Designing a minibinder for a DUF4145 domain-containing protein

Target sequence: MVIRASKDLEYILEAYLGAQGKGLHEKCTSVQRFIPQPLQKKIRYLATIRNKLVHERDFHHIPDRPRFVESYQIAERDLRAVVAKHGRKPAGQKDDVCRMM

Starting binder: SSEEILQQLAIIIQEVQDFLDKYYNGGGEGDEEQNKKIADFLDYAIDELDGLLFEAQQEGLEDSELFAQAKADRQALRAIRSQLA

The predicted pose of the binder on its target:
């Protein structure tokens, strides 16, 4: 689902990289210093499809669903790798390596 | 293409200018339901402007008048959006 895919990426950008803005394009811009250009292009492709589906009267379906799904999977994976290098953890979340006492 | 990006910029700029004329000539904010509709348009338009500005920059269009107008429009819409809840 395009709306859920967009919201998932927005959450990752906001919660782990401190992205700001209401939409996915704005969030991407606010933290673009952390995002390699190939990844940024994928995220913005997804953002454009989402905006068209919500706001364009004659835009009713994803033109290339396999491309959309693959782009989302790659974007989520690569964005989480960016988070591992530069990000912060959301409140209440712990590291995967349990060393806590 | 560059021509397609400039055409899309012209379209969103016209939409934004129509909104700004109506907003300022209509006395600005309204009731709660009107303000929700205004906020929804602003969130859409700001995000669309941001995406088009990125594409225009990728195509080397930073010196165009449409690029400058889109940046100014984005700033104006952000100012209005910040006044809404």
């Amino acid at each position: 689902m395009v709306i859920r895919a967009s919201k998932d990426l927005e959450y990752i950008l906001e919660a782990y990289l401190g992205a700001q803005g209401k939409g996915l394009h704005e969030k991407c811009t606010s933290v673009q210093r952390f995002i390699p250009q190939p990844l940024q292009k994928k995220i913005r492709y997804l953002a454009t499809i989402r905006n068209k589906l919500v706001h364009e009267r004659d835009f009713h379906h994803i033109p290339d669903r396999p491309r959309f799904v693959e782009s989302y999977q790659i974007a989520e994976r690569d964005l989480r790798a960016v988070v591992a290098k530069h990000g912060r953890k959301p409140a209440g979340q712990k590291d995967d390596v349990c060393r806590m006492m | 293409s560059s021509e397609e990006i400039l055409q899309q910029l012209a379209i969103i700029i016209q939409e934004v200018q129509d909104f700004l004329d109506k907003y300022y000539n209509g006395g600005g904010e309204g009731d709660e339901e009107q303000n929700k509709k205004i906020a929804d348009f602003l969130d859409y338009a700001i995000d669309e402007l941001d995406g088009l500005l990125f594409e225009a920059q990728q195509e080397g269009l930073e010196d165009s008048e449409l690029f400058a107008q889109a940046k100014a429009d984005r700033q104006a819409l952000r100012a209005i959006r910040s006044q809404l809840a």

All structures and binding effects here are computed, not measured.

Is binding lost with Tyr44Phe, Gly51Phe, Phe54Tyr and Glu55Ala in the binder's second helix? Tyr44 rests on target His55, Gly51 grazes target His25 and Arg44, Phe54 meets target Gln40 and Arg44, and Glu55 has no stable partner. Yes, predicted binding declines. No reliable pose emerges, and no single replacement can be blamed.

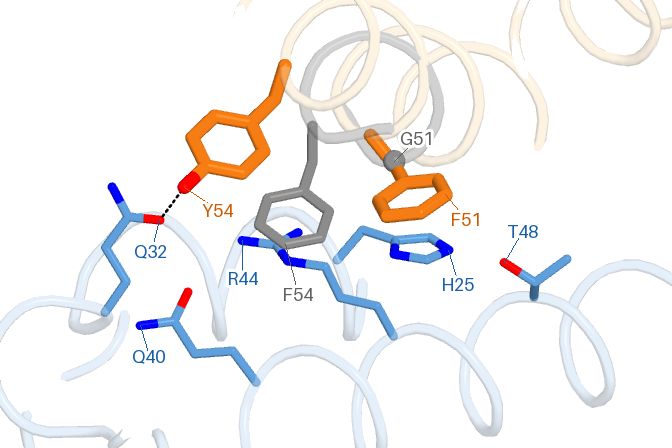
Phe54Tyr and Gly51Phe near target His25, Gln40 and Arg44, with old side chains gray, new ones orange and target residues blue. Throughout, dashed lines are the polar contacts of just the one model drawn; the description keeps to bonds found in a majority of the models.

What is the outcome of Ile5Val, at a first-helix position with no lasting target contact? Improved predicted binding, making this candidate the incumbent. Valine stays clear of the target too, so contacts do not explain the gain.

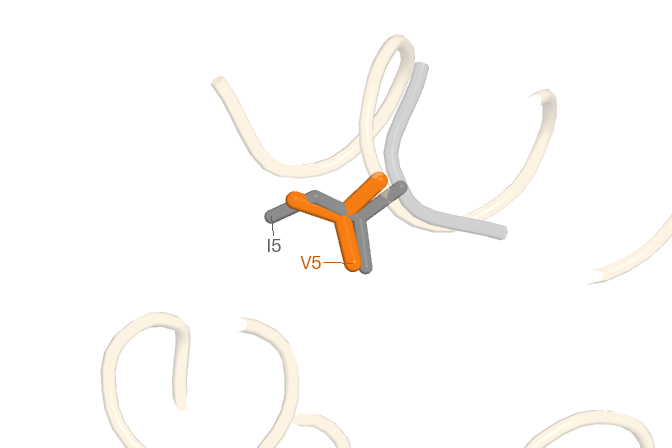
Ile5Val, with no target residue close enough to draw.

Does Asp50Phe bind better or worse than the incumbent? Binder Asp50 lies against target His25 and Glu26, hydrogen-bonds to Thr29 and forms a salt bridge with Arg44. Far worse; predicted binding drops, with no dependable pose. The ring may be hard to accommodate in this particular binder sequence.

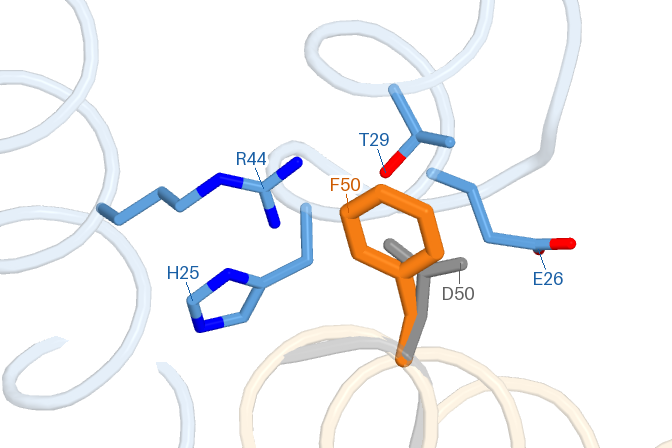
Asp50Phe laid onto the earlier pose, beside target His25, Glu26, Thr29 and Arg44.

Would Ile12Leu, at a first-helix position without a steady target partner, outcompete the incumbent? Yes, it is predicted to, and it is kept. Leucine also finds no partner, but its greater helix preference may steady the binder.

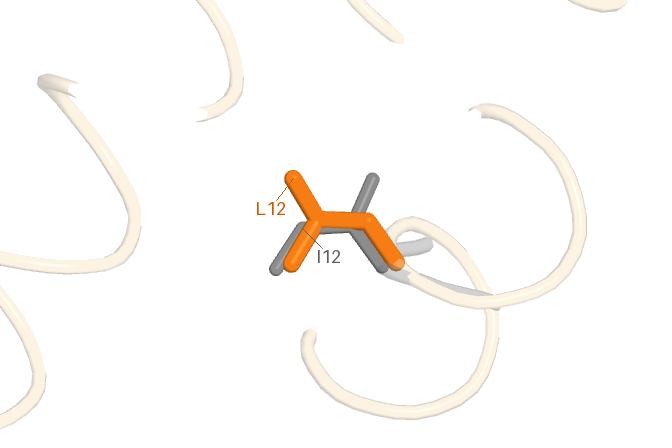
Ile12Leu, with no target residue nearby.

Is binding lost with Glu48Asp, Phe54Tyr, Gln58Tyr and Arg78Met? Glu48 hydrogen-bonds to target Asn51, Phe54 contacts target Gln40, Lys41 and Arg44, Gln58 brushes target Gln37 and Lys41, and third-helix Arg78 pairs with target Glu26. Yes, predicted binding declines. Asp48 keeps the hydrogen bond and Tyr58 leans on target Gln37, but Tyr54 loses target Lys41. Met78 makes no steady contact, and binder Arg74 takes over its salt bridge. These effects cannot be separated.

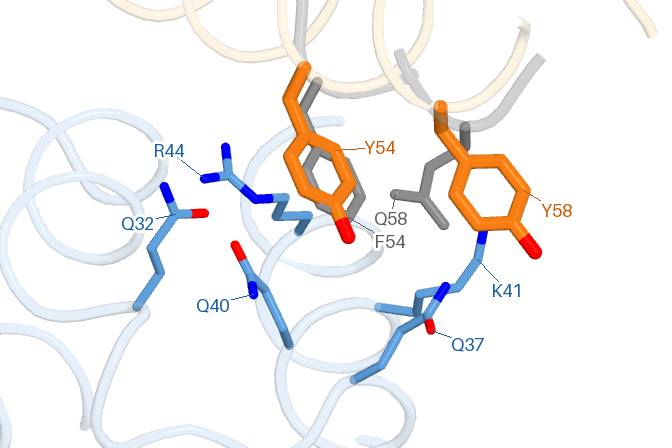
Phe54Tyr and Gln58Tyr near target Gln37, Gln40, Lys41 and Arg44.

What is the outcome of Glu48Gln, Asp50Ser and Arg78Thr? The original residues engage target Asn51, the target patch around Thr29, and target Glu26, respectively. Essentially unchanged predicted binding, so the incumbent stays. Gln48 still bonds to target Asn51, Ser50 bonds to target Glu26, and Thr78 disengages. Binder Asp47 no longer sits close to the like-charged target Glu26, which may offset the lost salt bridges.

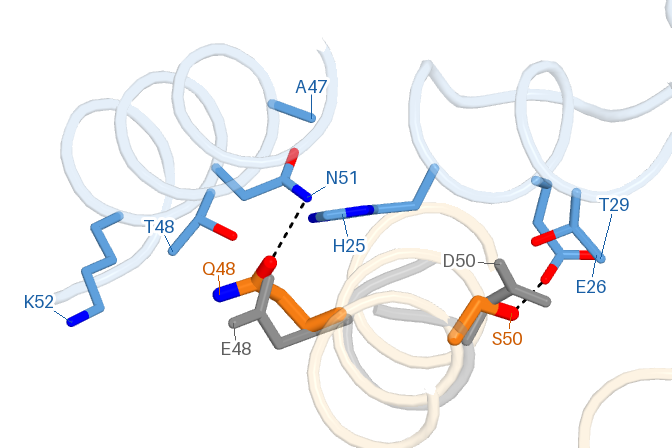
Asp50Ser and Glu48Gln near target Glu26, Thr29 and Asn51.

Does Asp50Gln, replacing the partner of target Thr29 and Arg44, bind better or worse? Far worse; predicted binding drops. Glutamine keeps the packing and the hydrogen bond but loses the salt bridge, while binder Arg74 replaces Arg78 at target Glu26. Lost charge may contribute, although the serine candidate tolerated that loss.

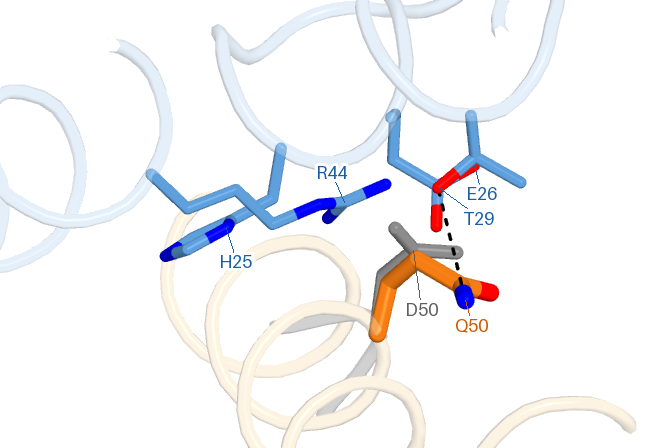
Asp50Gln beside target His25, Glu26, Thr29 and Arg44.

Would Gly51Asn, where glycine only skims target His25 and Arg44, outcompete the incumbent? No, it is predicted to lose, even though Asn51 and binder Glu48 now hydrogen-bond to target His25. A side chain here may crowd the helix against the target.

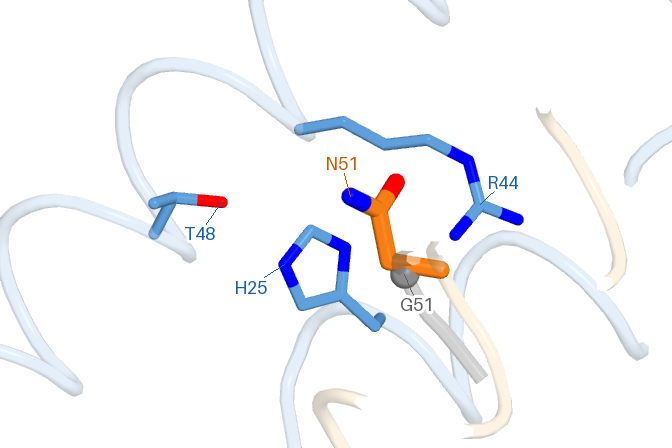
Gly51Asn near target His25, Arg44 and Thr48.

Is binding lost with Glu48Asn, which replaces a hydrogen-bond partner of target Asn51? Yes, predicted binding declines. That bond survives and binder Gln58 gains one to target Gln37, but binder Asp47 loses its bond to the backbone of target Leu24. The shorter side chain may shift how the helix sits.

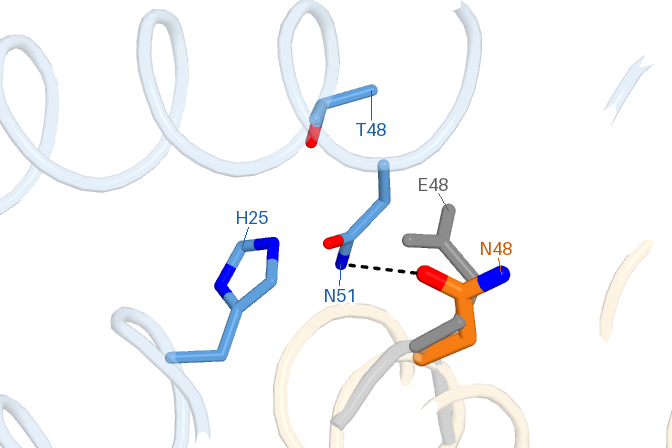
Glu48Asn near target His25, Thr48 and Asn51.

What is the outcome of Asp50Pro, at the position facing target His25, Glu26, Thr29 and Arg44? Severely impaired predicted binding, without a trustworthy pose. Proline lacks a backbone amide hydrogen and probably distorts the main binding helix.

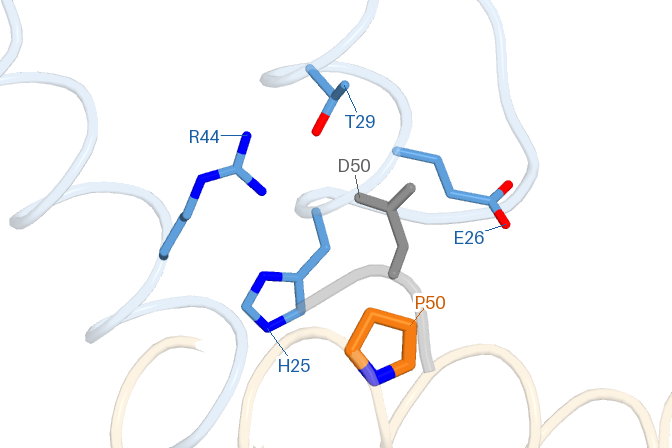
Asp50Pro beside target His25, Glu26, Thr29 and Arg44.

Does a candidate with Tyr44Met, Ile46Val and Arg81His bind better or worse? Tyr44 covers target Asn51 and His55, Ile46 touches target Glu26, and Arg81 lies against target Lys22. Far worse; predicted binding drops and the pose is uncertain. Trimming several contacting side chains together may remove too much support.

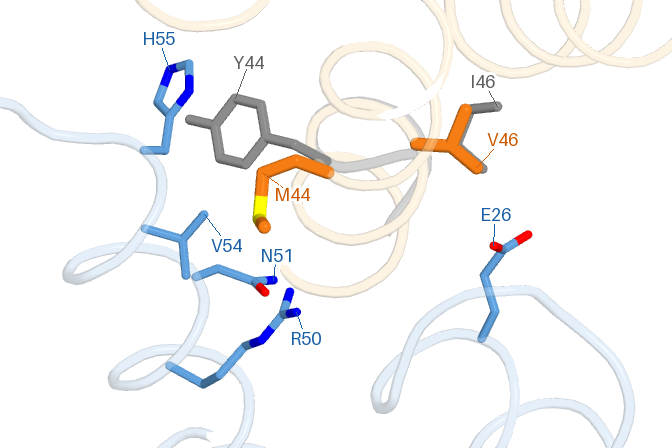
Tyr44Met and Ile46Val near target Glu26, Asn51 and His55.

Would Asp40Leu, Ile46Leu and Glu48Tyr together outcompete the incumbent? Asp40 has no steady partner, Ile46 meets target Glu26, and Glu48 bonds to target Asn51. No, they are predicted to lose badly. With no credible pose, the cause remains open.

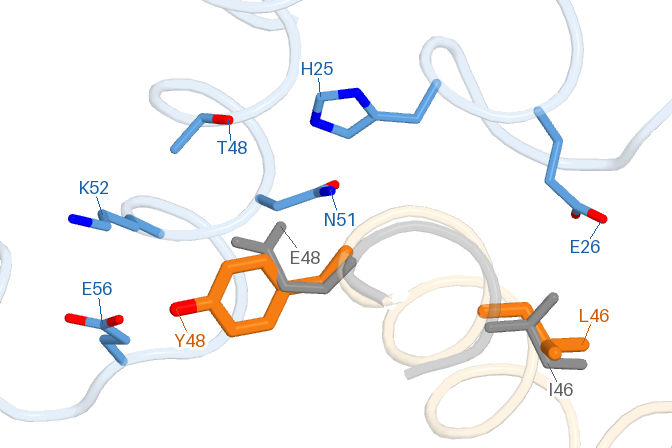
Glu48Tyr and Ile46Leu laid onto the earlier pose, near target Glu26, Thr48 and Asn51.

Is binding lost with Glu48Met, at the position hydrogen-bonded to target Asn51? No, predicted binding rises sharply, and this becomes the incumbent. Methionine lies across target Thr48, Asn51 and Lys52, while binder Tyr44 and Gln58 gain hydrogen bonds to target Glu56 and Gln37, respectively. A long, flexible, nonpolar chain seems to suit this surface better than a polar tip.

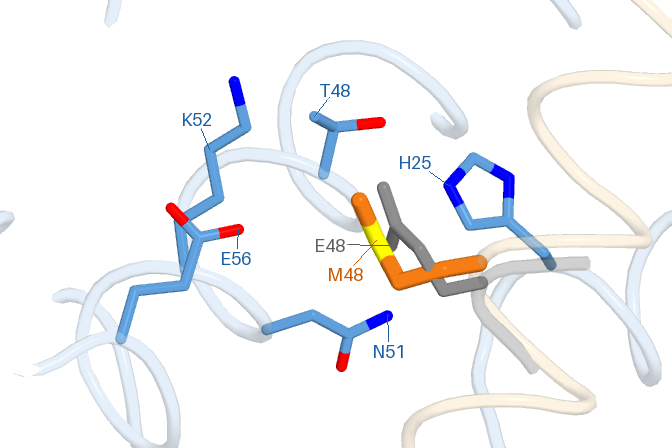
Glu48Met near target Thr48, Asn51 and Lys52.

What is the outcome of Tyr44Trp, where tyrosine rests on target Asn51 and His55 and bonds to Glu56? Impaired predicted binding. Tryptophan keeps the packing but bonds to the backbone of target Asn51 instead, and binder Glu15 bonds to target His55. Binder Met48 loses target Lys52, suggesting that the larger ring disturbs its neighbour.

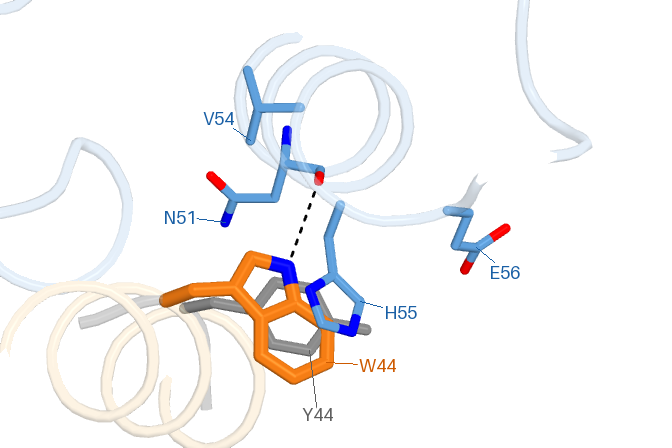
Tyr44Trp near target Asn51, His55 and Glu56.

Does Arg81His, removing a positive charge close to target Lys22, bind better or worse? Worse; predicted binding drops. Histidine hardly reaches that lysine, so arginine's length or its attraction to nearby acidic groups may outweigh the repulsion.

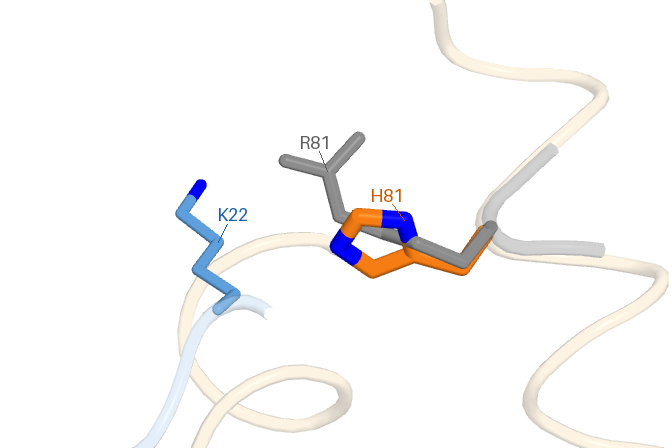
Arg81His beside target Lys22.

Would Ala39Leu, Glu55Asp and Asp73Asn, all at positions without steady target contacts, outcompete the incumbent? Yes, they are predicted to, and all are kept. The new residues also lack partners, so the effect looks indirect. Binder Arg81 moves away from the charge of target Lys22 and replaces Arg78 at target Glu26, while binder Asp50 loses its salt bridge to target Arg44.

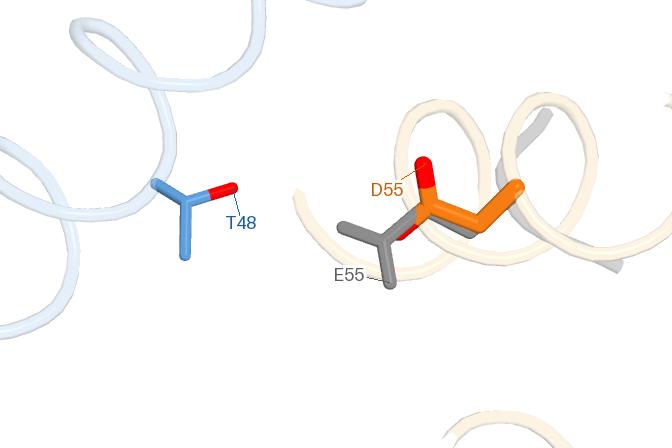
Glu55Asp near target Thr48.

Is binding lost with Ile11Lys, Glu29Lys, Asp43Asn and Asp50Phe? Ile11 and the loop residue Glu29 have no steady partners, Asp43 touches target Lys22, and Asp50 contacts target His25, Glu26 and Thr29. No, predicted binding improves, and all are carried forward. The lysines stay unengaged, Asn43 keeps target Lys22, and Phe50 covers the aspartate's patch. Binder Arg78 regains target Glu26, while binder Ile46, Met48 and Gln58 lose target Glu26, Thr48 and Gln37, respectively. Phenylalanine may be tolerable now that Asp50 has no salt bridge to give up, and less negative charge may help near target Glu26, but no replacement is isolated.

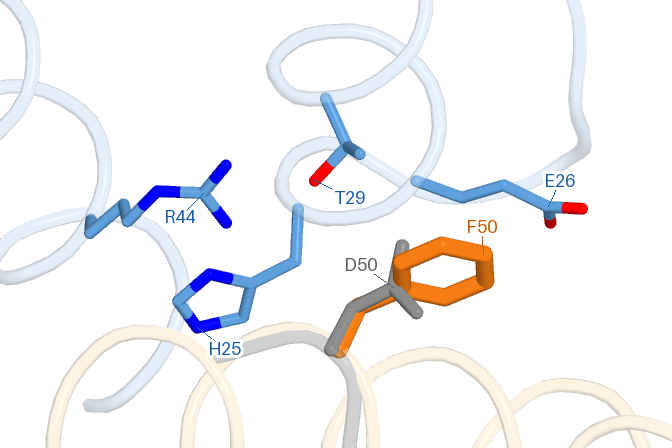
Asp50Phe beside target His25, Glu26, Thr29 and Arg44.

What is the outcome of Tyr44Val, where tyrosine contacts target Asn51, His55 and Glu56? About the same predicted binding, so the incumbent stays. Valine settles against target Val54 and His55. Binder Glu15 and Met48 also reach target His55, while binder Phe54 loses target Lys41. The new contacts may compensate for the missing ring and hydroxyl.

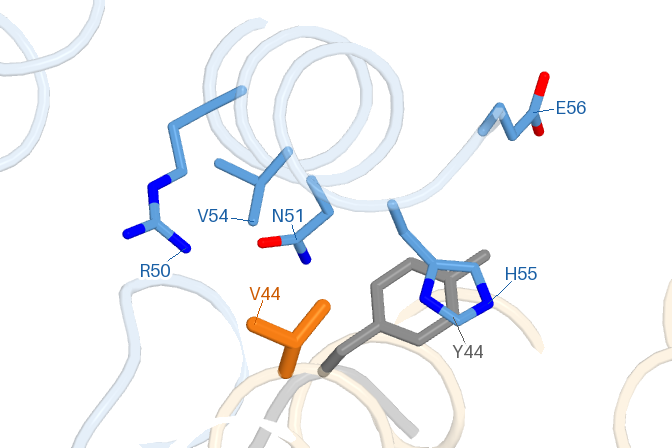
Tyr44Val near target Val54, His55 and Glu56.

The best design carries Ile5Val, Ile11Lys, Ile12Leu, Glu29Lys, Ala39Leu, Asp43Asn, Glu48Met, Asp50Phe, Glu55Asp and Asp73Asn. It has a confidently modelled interface and is predicted to bind far better than the start.

Final binder: SSEEVLQQLAKLIQEVQDFLDKYYNGGGKGDEEQNKKILDFLNYAIDMLFGLLFDAQQEGLEDSELFAQAKANRQALRAIRSQLA

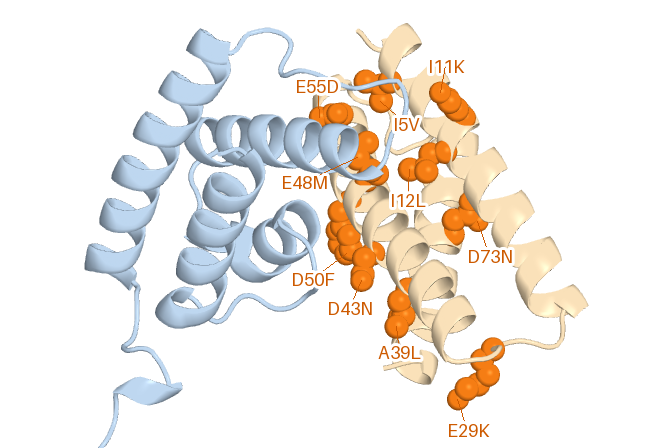
The final complex, with the target pale blue, the binder pale orange and changed side chains as orange spheres.

The predictions favor an interface carried by the binder's second helix. Asp47, never replaced, appears to anchor it by hydrogen-bonding to target Asn51 and the backbone of target Leu24, His25 and Glu26. The clearest preference is for flexible, nonpolar methionine at binder position 48, against target Asn51 and Lys52. Binder position 44 takes tyrosine or valine against target His55, and Phe54 covers target Gln40, Lys41 and Arg44. At the edge, binder Asn43 touches target Lys22, while the long, positive Arg78 and Arg81 pair with target Glu26.

Binder position 50 depends on context: phenylalanine fares badly as an early lone replacement, yet belongs to the best design. The predictions argue against proline or glutamine there, and against tryptophan at binder position 44, asparagine at 48 and histidine at 81. They favor leaving glycine at binder position 51, where added hydrogen bonds do not bring better modelled binding.